# Design review: a minibinder for a TadE/TadG pilus assembly protein

The target is a TadE/TadG family type IV pilus assembly protein from Micrococcaceae, or possibly one domain of it.

Target sequence: MVLGIFEFGRAFNIQISLSEAAREAARYAAIHQSDSTYSVGDAQAAGVAAAPTVDLAPGDITITSSGTSPCNVEVNISYSTPWMTGFPGLVPGMPAELDISGTGVMRCGG

The site runs along the target's largely hydrophobic N-terminal helix and takes in residues from Trp83 to Ser101. The binder is a 93-residue, five-helix miniprotein.

Starting design: SLKAAMKAFAKWFKENPEEAKESMLSFYKENGISEDDAEEKISQFFDAMAELNEFFENTDDDDDEEDFLEFMQNAPSMQNLMYTMQYIYLLSQ

Modelled complex:
Amino acid sequence: MVLGIFEFGRAFNIQISLSEAAREAARYAAIHQSDSTYSVGDAQAAGVAAAPTVDLAPGDITITSSGTSPCNVEVNISYSTPWMTGFPGLVPGMPAELDISGTGVMRCGG
Amino acid sequence: SLKAAMKAFAKWFKENPEEAKESMLSFYKENGISEDDAEEKISQFFDAMAELNEFFENTDDDDDEEDFLEFMQNAPSMQNLMYTMQYIYLLSQ
């Protein structure tokens, strides 16, 4: 039972980290995407670096820029991890793995 | 999704209150928490879980993660719930 509480304590820590990573990647892209040397990989790397306790890969981070007035950068992060204990397997309806996402939006054109 | 996982756990918690209480008491005692403090923490946790189950009963099983996350972040009882779960996670390290 308390092992389930432990799993969700970990899950919320991950959720917070993904939100921070998404905001940082969005900020980076919003600032730098008009630079001639910019690549999407640069913003993905910024996001990965902002969440060092989560084993993110650049491919987990999706960056979408839209519009020209207004211009918006939306970052979505999808992260999946196995449960750390066997307890969730005892709970009816529990997903087989822990899927967590994070979102960040920044206005671009600055 | 985290919403779906939390909903399943909250339902299990509601359906297994004695097992949940015994497990939490045992954990707190192993980590040096007095019986009186543990009882208070468990009572607060049960109240928060009841509130969470009420939220799930009043919302659909949609994939809209944002309403769940907003509820968790903005309700004081839910903030305390998340803090308690993180506290238990840290104690288990």
């Amino acid at each position: 039972m308390v092992l389930g509480i432990f799993e969700f304590g970990r899950a919320f820590n991950i959720q917070i980290s993904l939100s921070e990573a998404a905001r940082e990647a969005a900020r980076y892209a919003a600032i730098h995407q008009s630079d001639s040397t910019y690549s999407v990989g640069d913003a993905q790397a910024a996001g990965v670096a902002a969440a060092p306790t989560v084993d993110l890969a650049p491919g987990d981070i999706t960056i979408t820029s839209s519009g020209t007035s207004p211009c918006n950068v939306e970052v979505n992060i999808s992260y999946s991890t196995p449960w750390m204990t066997g307890f969730p397997g005892l709970v009816p309806g529990m997903p087989a793995e822990l899927d967590i996402s994070g979102t960040g939006v920044m206005r671009c054109g600055g | 999704s985290l919403k779906a996982a939390m909903k399943a756990f909250a339902k299990w918690f509601k359906e297994n209150p004695e097992e949940a209480k015994e497990s939490m008491l045992s954990f707190y005692k192993e980590n040096g928490i007095s019986e009186d403090d543990a009882e208070e923490k468990i009572s607060q946790f049960f109240d928060a879980m009841a509130e969470l189950n009420e939220f799930f009963e009043n919302t659909d099983d949609d994939d809209d993660e944002e309403d769940f996350l907003e509820f968790m972040q903005n309700a004081p009882s839910m903030q305390n719930l998340m803090y308690t779960m993180q506290y238990i996670y840290l104690l288990s390290q």

All structures and outcomes here are computed predictions, with nothing measured. Each variant carries substitutions in the binder and is compared with the reference, the best design so far.

1. A4S/F45V/Y89Q. Binder Ala4 grazes target Pro95, Phe45 rests on target Ile5, and Tyr89 covers target Phe6, Gly9 and Arg10. The variant is predicted to hold the target more loosely than the reference does. Val45 loses Ile5, Gln89 keeps only Phe6, and binder Ser23 loses its hydrogen bond to the target's Val2 backbone. Reduced helix coverage is a likely cause, though no substitution is isolated.

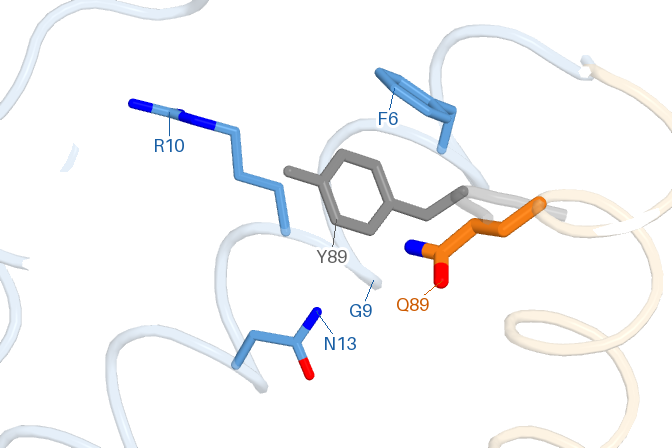
Y89Q beside target Phe6, Gly9, Arg10 and Asn13, with the old side chain gray, the new one orange and target residues blue. Each close-up shows one of several predicted models, with close polar atoms joined by dashes; the description keeps to bonds found in a majority of the models.

2. M82R. Binder Met82, in helix 5, lies against target Phe12. The modelled interaction is preserved, and the reference stands. Arg82 also meets Phe12, probably because its long aliphatic stem can stand in for methionine.

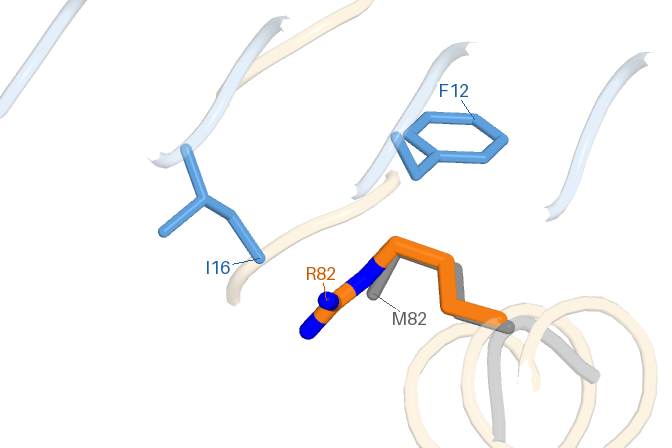
M82R with target Phe12 and Ile16.

3. A5V. Binder Ala5, in helix 1, sits among target Phe8, Trp83 and Pro95. The prediction is a far worse binder. No reliable pose emerges, so contacts cannot be read, but the space may be too tight for a branched side chain.

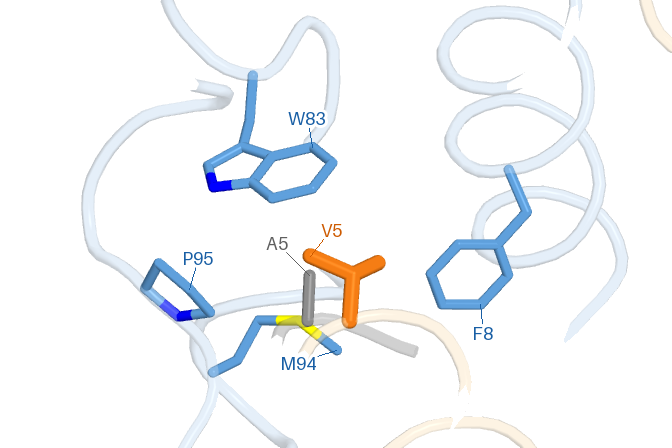
A5V with target Phe8, Trp83, Met94 and Pro95.

4. L90A. Binder Leu90, in helix 5, makes no lasting contact with the target. After this substitution the binder is expected to hold on more tightly, and the variant becomes the reference. Ala90 also stays clear of the target, so contacts do not explain the gain.

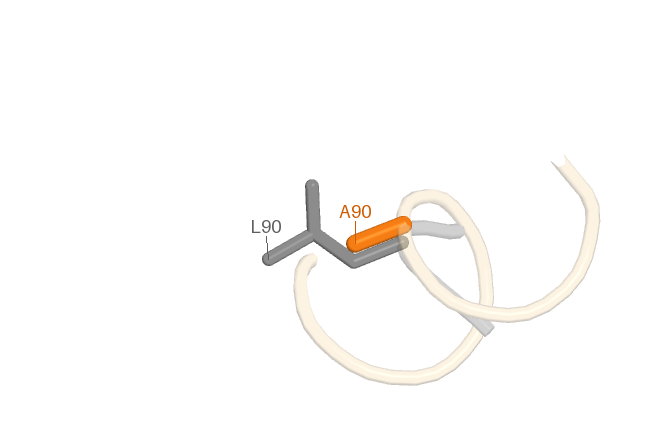
L90A, with no target residue near enough to draw.

5. W12F/L69E/M85F. Binder Trp12 touches target Met1, Phe87 and Val91, Leu69 meets target Gln15, and Met85 lies across target Ile5, Phe8 and Phe12. The computed interaction is preserved, and the reference stays. Both new phenylalanines keep their predecessors' partners, and the one at position 12 adds target Pro92, while Glu69 loses Gln15. Small gains and losses may cancel.

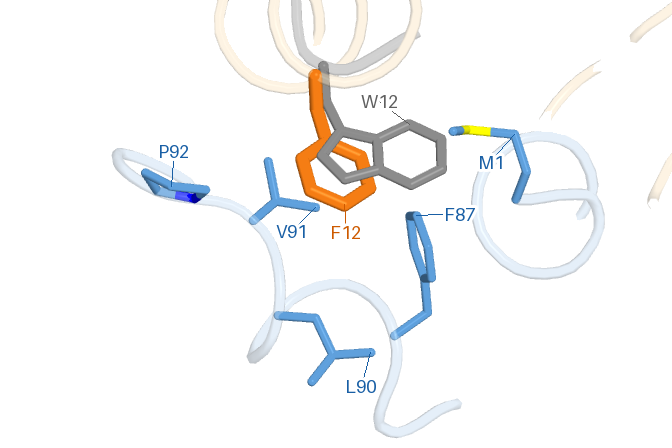
W12F with target Met1, Phe87, Leu90, Val91 and Pro92.

6. L2K/F27I/S92N. Binder Leu2 rests on target Phe8 and Phe12 and forms a backbone hydrogen bond with target Asp99. Binder Phe27 covers target Val2, and Ser92 brushes target Phe6. A far worse binder is predicted, with no dependable pose. Placing lysine's charge against aromatic rings could be costly, but the other substitutions may share the blame.

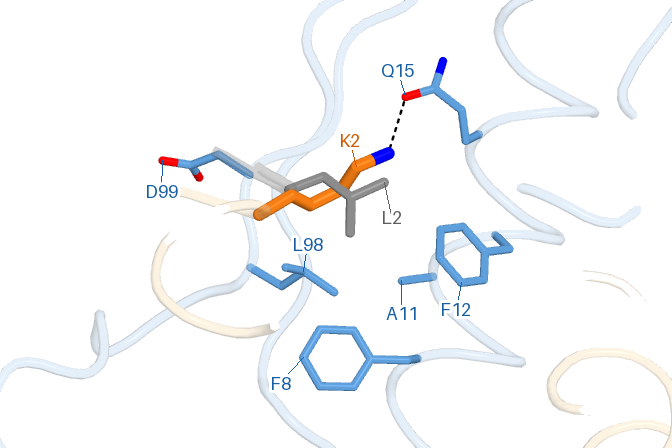
L2K with target Phe8, Ala11, Phe12, Gln15, Leu98 and Asp99.

7. A8I/A75T/S92A. Binder Ala8 touches target Met94, Ala75 sits in a loop without a steady partner, and Ser92 brushes target Phe6. The variant is predicted to grip more tightly and becomes the reference. Ile8 keeps Met94, Thr75 stays off the target, Ala92 settles against Phe6, and binder Phe68 now reaches target Phe12. Better nonpolar packing is a plausible reason, but the credit belongs to the set.

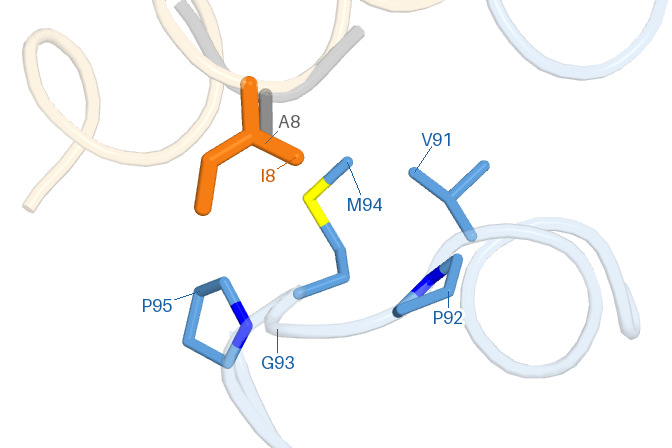
A8I with the target loop from Val91 to Pro95.

8. A5E. Binder Ala5 faces target Phe8, Trp83 and Pro95. The modelled interaction is greatly weakened. Glu5 keeps these neighbours and adds target Met94 and Leu98, but brings a carboxylate into nonpolar surroundings, close to the like charge of target Asp99. Together with A5V, this suggests the position needs a small side chain, with negative charge a possible further penalty.

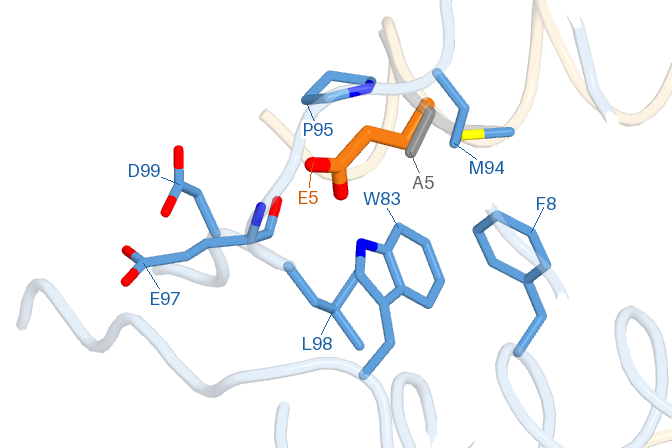
A5E with target Phe8, Trp83, Met94, Pro95, Leu98 and Asp99.

9. W12M. Binder Trp12 lies against target Met1, Phe87 and Val91. The prediction is a worse binder. Methionine at this position reaches the same target residues, so the contacts leave the drop unexplained.

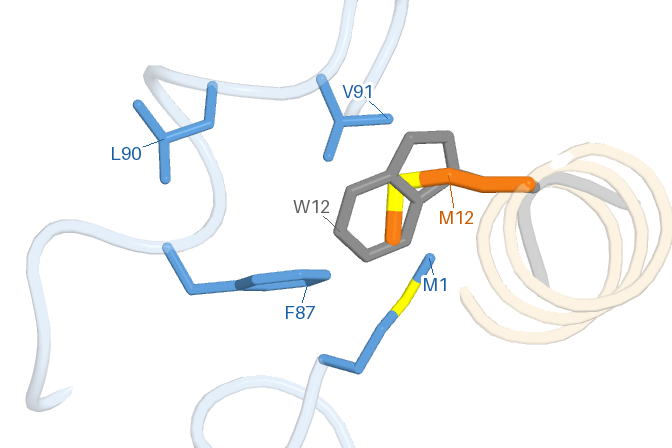
W12M with target Met1, Phe87, Leu90 and Val91.

10. I8A/W12A/A48G. Binder Ile8 touches target Met94, Trp12 touches target Met1, Phe87 and Val91, and Ala48 has no regular partner. The variant is expected to hold on about as tightly as the reference, which stays. Ala8 still meets Met94, while Ala12 keeps only Val91. Bulk at these helix 1 positions seems dispensable, which casts doubt on Ile8 as the source of the gain in variant 7.

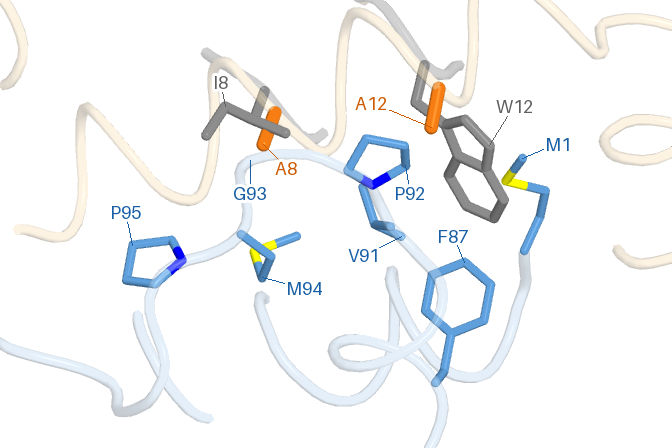
I8A and W12A with target Met1, Phe87 and the loop from Val91 to Pro95.

11. F13Y/Q73H/M85I. Binder Phe13 touches target Met1, Gln73 skims target Gln15 and Ser19, and Met85 spans target Ile5, Phe8 and Phe12. The computed interaction is greatly weakened. Tyr13 hydrogen-bonds to the target backbone at Met1 and Ile5, and His73 to Ser19. However, Ile85 loses Ile5 and Phe12, binder Phe9 leaves target Ile5, and binder Ser23 loses its hydrogen bond. The new polar contacts apparently cannot make up for the disturbed packing.

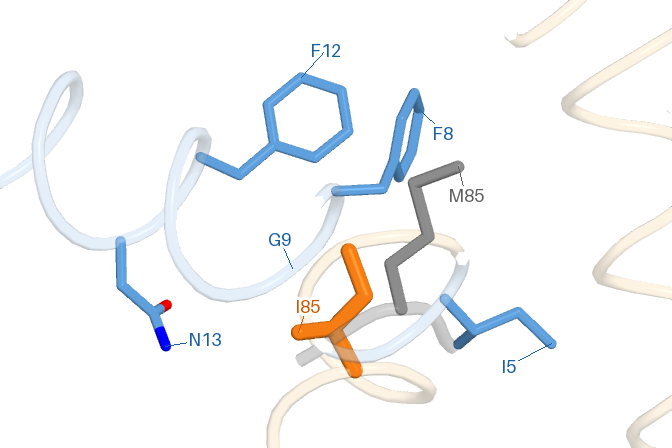
M85I with target Ile5, Phe8, Gly9, Phe12 and Asn13.

12. S23E. Binder Ser23, in helix 2, hydrogen-bonds to the backbone of target Val2. Little change in binding is predicted, and the reference stands. Glu23 keeps that bond, adds one to the backbone of target Met1 and leans against that residue. Either side chain can accept hydrogen bonds at the start of the target helix, which may explain the tolerance.

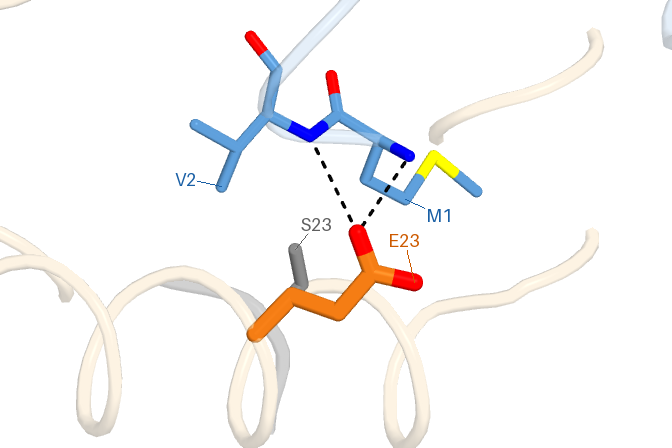
S23E with target Met1 and Val2.

13. F27P/M82L/Y89F. Binder Phe27 covers target Val2, Met82 meets target Phe12, and Tyr89 lies along target Phe6, Gly9 and Arg10. The variant is predicted to hold the target far more loosely. Leu82 keeps Phe12, but Pro27 loses Val2 and Phe89 retains only Phe6. Binder Phe9 and Met24 leave target Ile5, and binder Ser23 loses its hydrogen bond. Proline may distort helix 2, though its effect is not isolated.

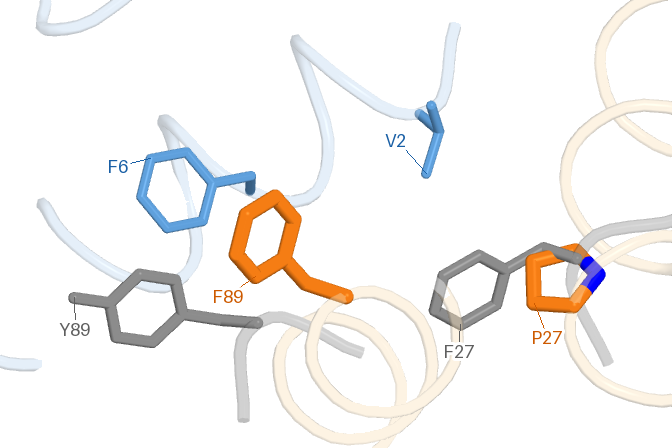
Y89F and F27P with target Val2 and Phe6, the old binder superposed on the new pose.

14. F13L/F27L/Q86L. Binder Phe13 and Phe27 touch target Met1 and Val2 respectively. Binder Gln86 contacts target Gly9, Phe12 and Asn13, hydrogen-bonding to the last. The modelled interaction is weakened. Leu13 and Leu27 make no lasting target contact, Leu86 touches Asn13 without the hydrogen bond, and binder Ser23 again loses its bond. Shorter reach and lost polar pairing could both contribute.

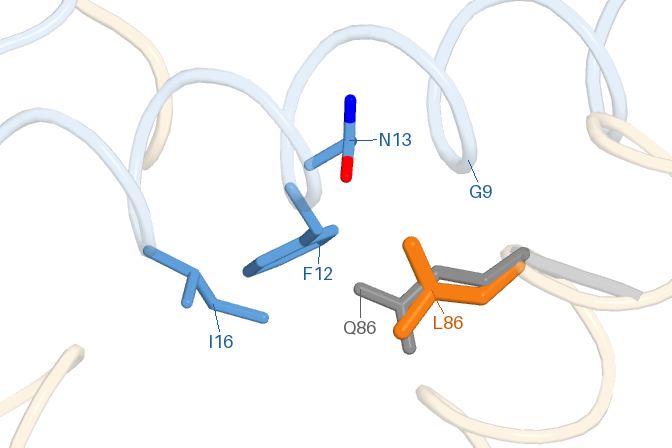
Q86L with target Gly9, Phe12, Asn13 and Ile16.

15. W12A. Binder Trp12 rests on target Met1, Phe87 and Val91. Predicted binding is essentially unchanged, and the reference stays. Ala12 keeps only Val91, so the ring seems to add little. Why methionine fares worse than both the larger and the smaller residue remains unclear.

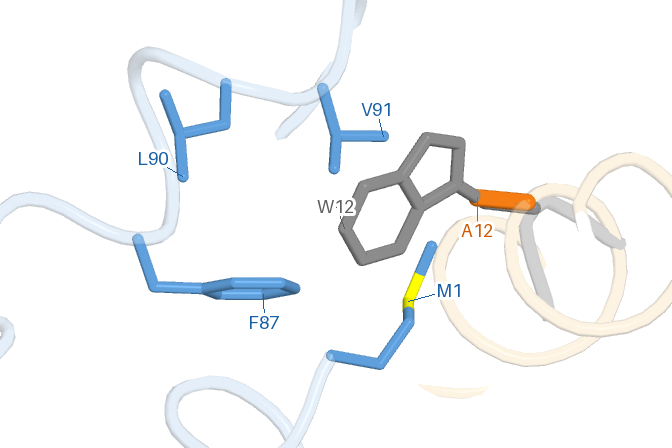
W12A with target Met1, Phe87, Leu90 and Val91.

16. F13Y/F27E/E65H. Binder Phe13 touches target Met1, Phe27 covers target Val2, and Glu65 lies just within reach of target Asp99 and Ser101. The variant is expected to hold on far more loosely, and no trustworthy pose emerges. A charge beside nonpolar Val2 is a plausible cost, but F13Y also appears in variant 11, so the cause is unresolved.

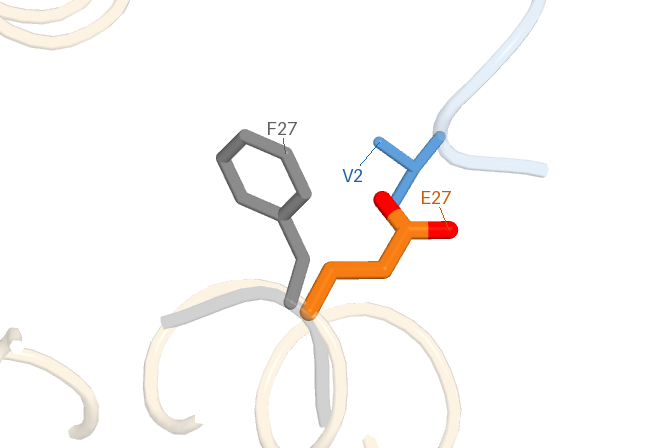
F27E with target Val2, the variant superposed on the earlier design's pose.

The best design is variant 7, which carries A8I/A75T/L90A/S92A. It has a confidently modelled interface and is predicted to bind better than the starting design.

Final design: SLKAAMKIFAKWFKENPEEAKESMLSFYKENGISEDDAEEKISQFFDAMAELNEFFENTDDDDDEEDFLEFMQNTPSMQNLMYTMQYIYALAQ

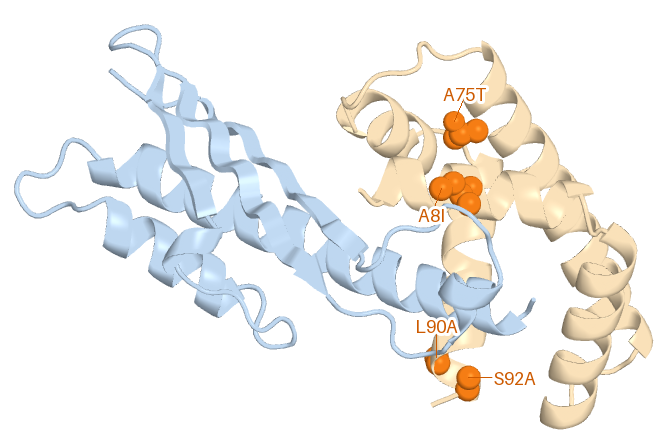
The final complex, with the target pale blue, the binder pale orange and side chains that differ from the start as orange spheres.

The predictions favor a binder that wraps the target's N-terminal helix in nonpolar side chains. Binder Leu2, Met6, Phe9 and Met85 cover the target face formed by Ile5, Phe8 and Phe12, while binder Tyr89 and Ala92 cover target Phe6. Binder Phe13 and Phe27 meet the helix tip. Every variant replacing Phe13, Phe27 or Tyr89 scores worse, although always alongside other substitutions. The hydrogen bonds from binder Leu2, Ser23 and Gln86 to target Asp99, Val2 and Asn13 also look worth retaining.

The clearest preference is for alanine at binder position 5, where both valine and glutamate are strongly disfavored. Alanine is also favored over leucine at position 90, for reasons the contacts do not reveal. Position 82 accepts arginine, 23 accepts glutamate, and 12 accepts alanine but fares worse with methionine. The predictions argue against charge beside the target's nonpolar residues, proline in binder helix 2, and trading hydrophobic packing for extra hydrogen bonds, though these cautions rest largely on combined substitutions.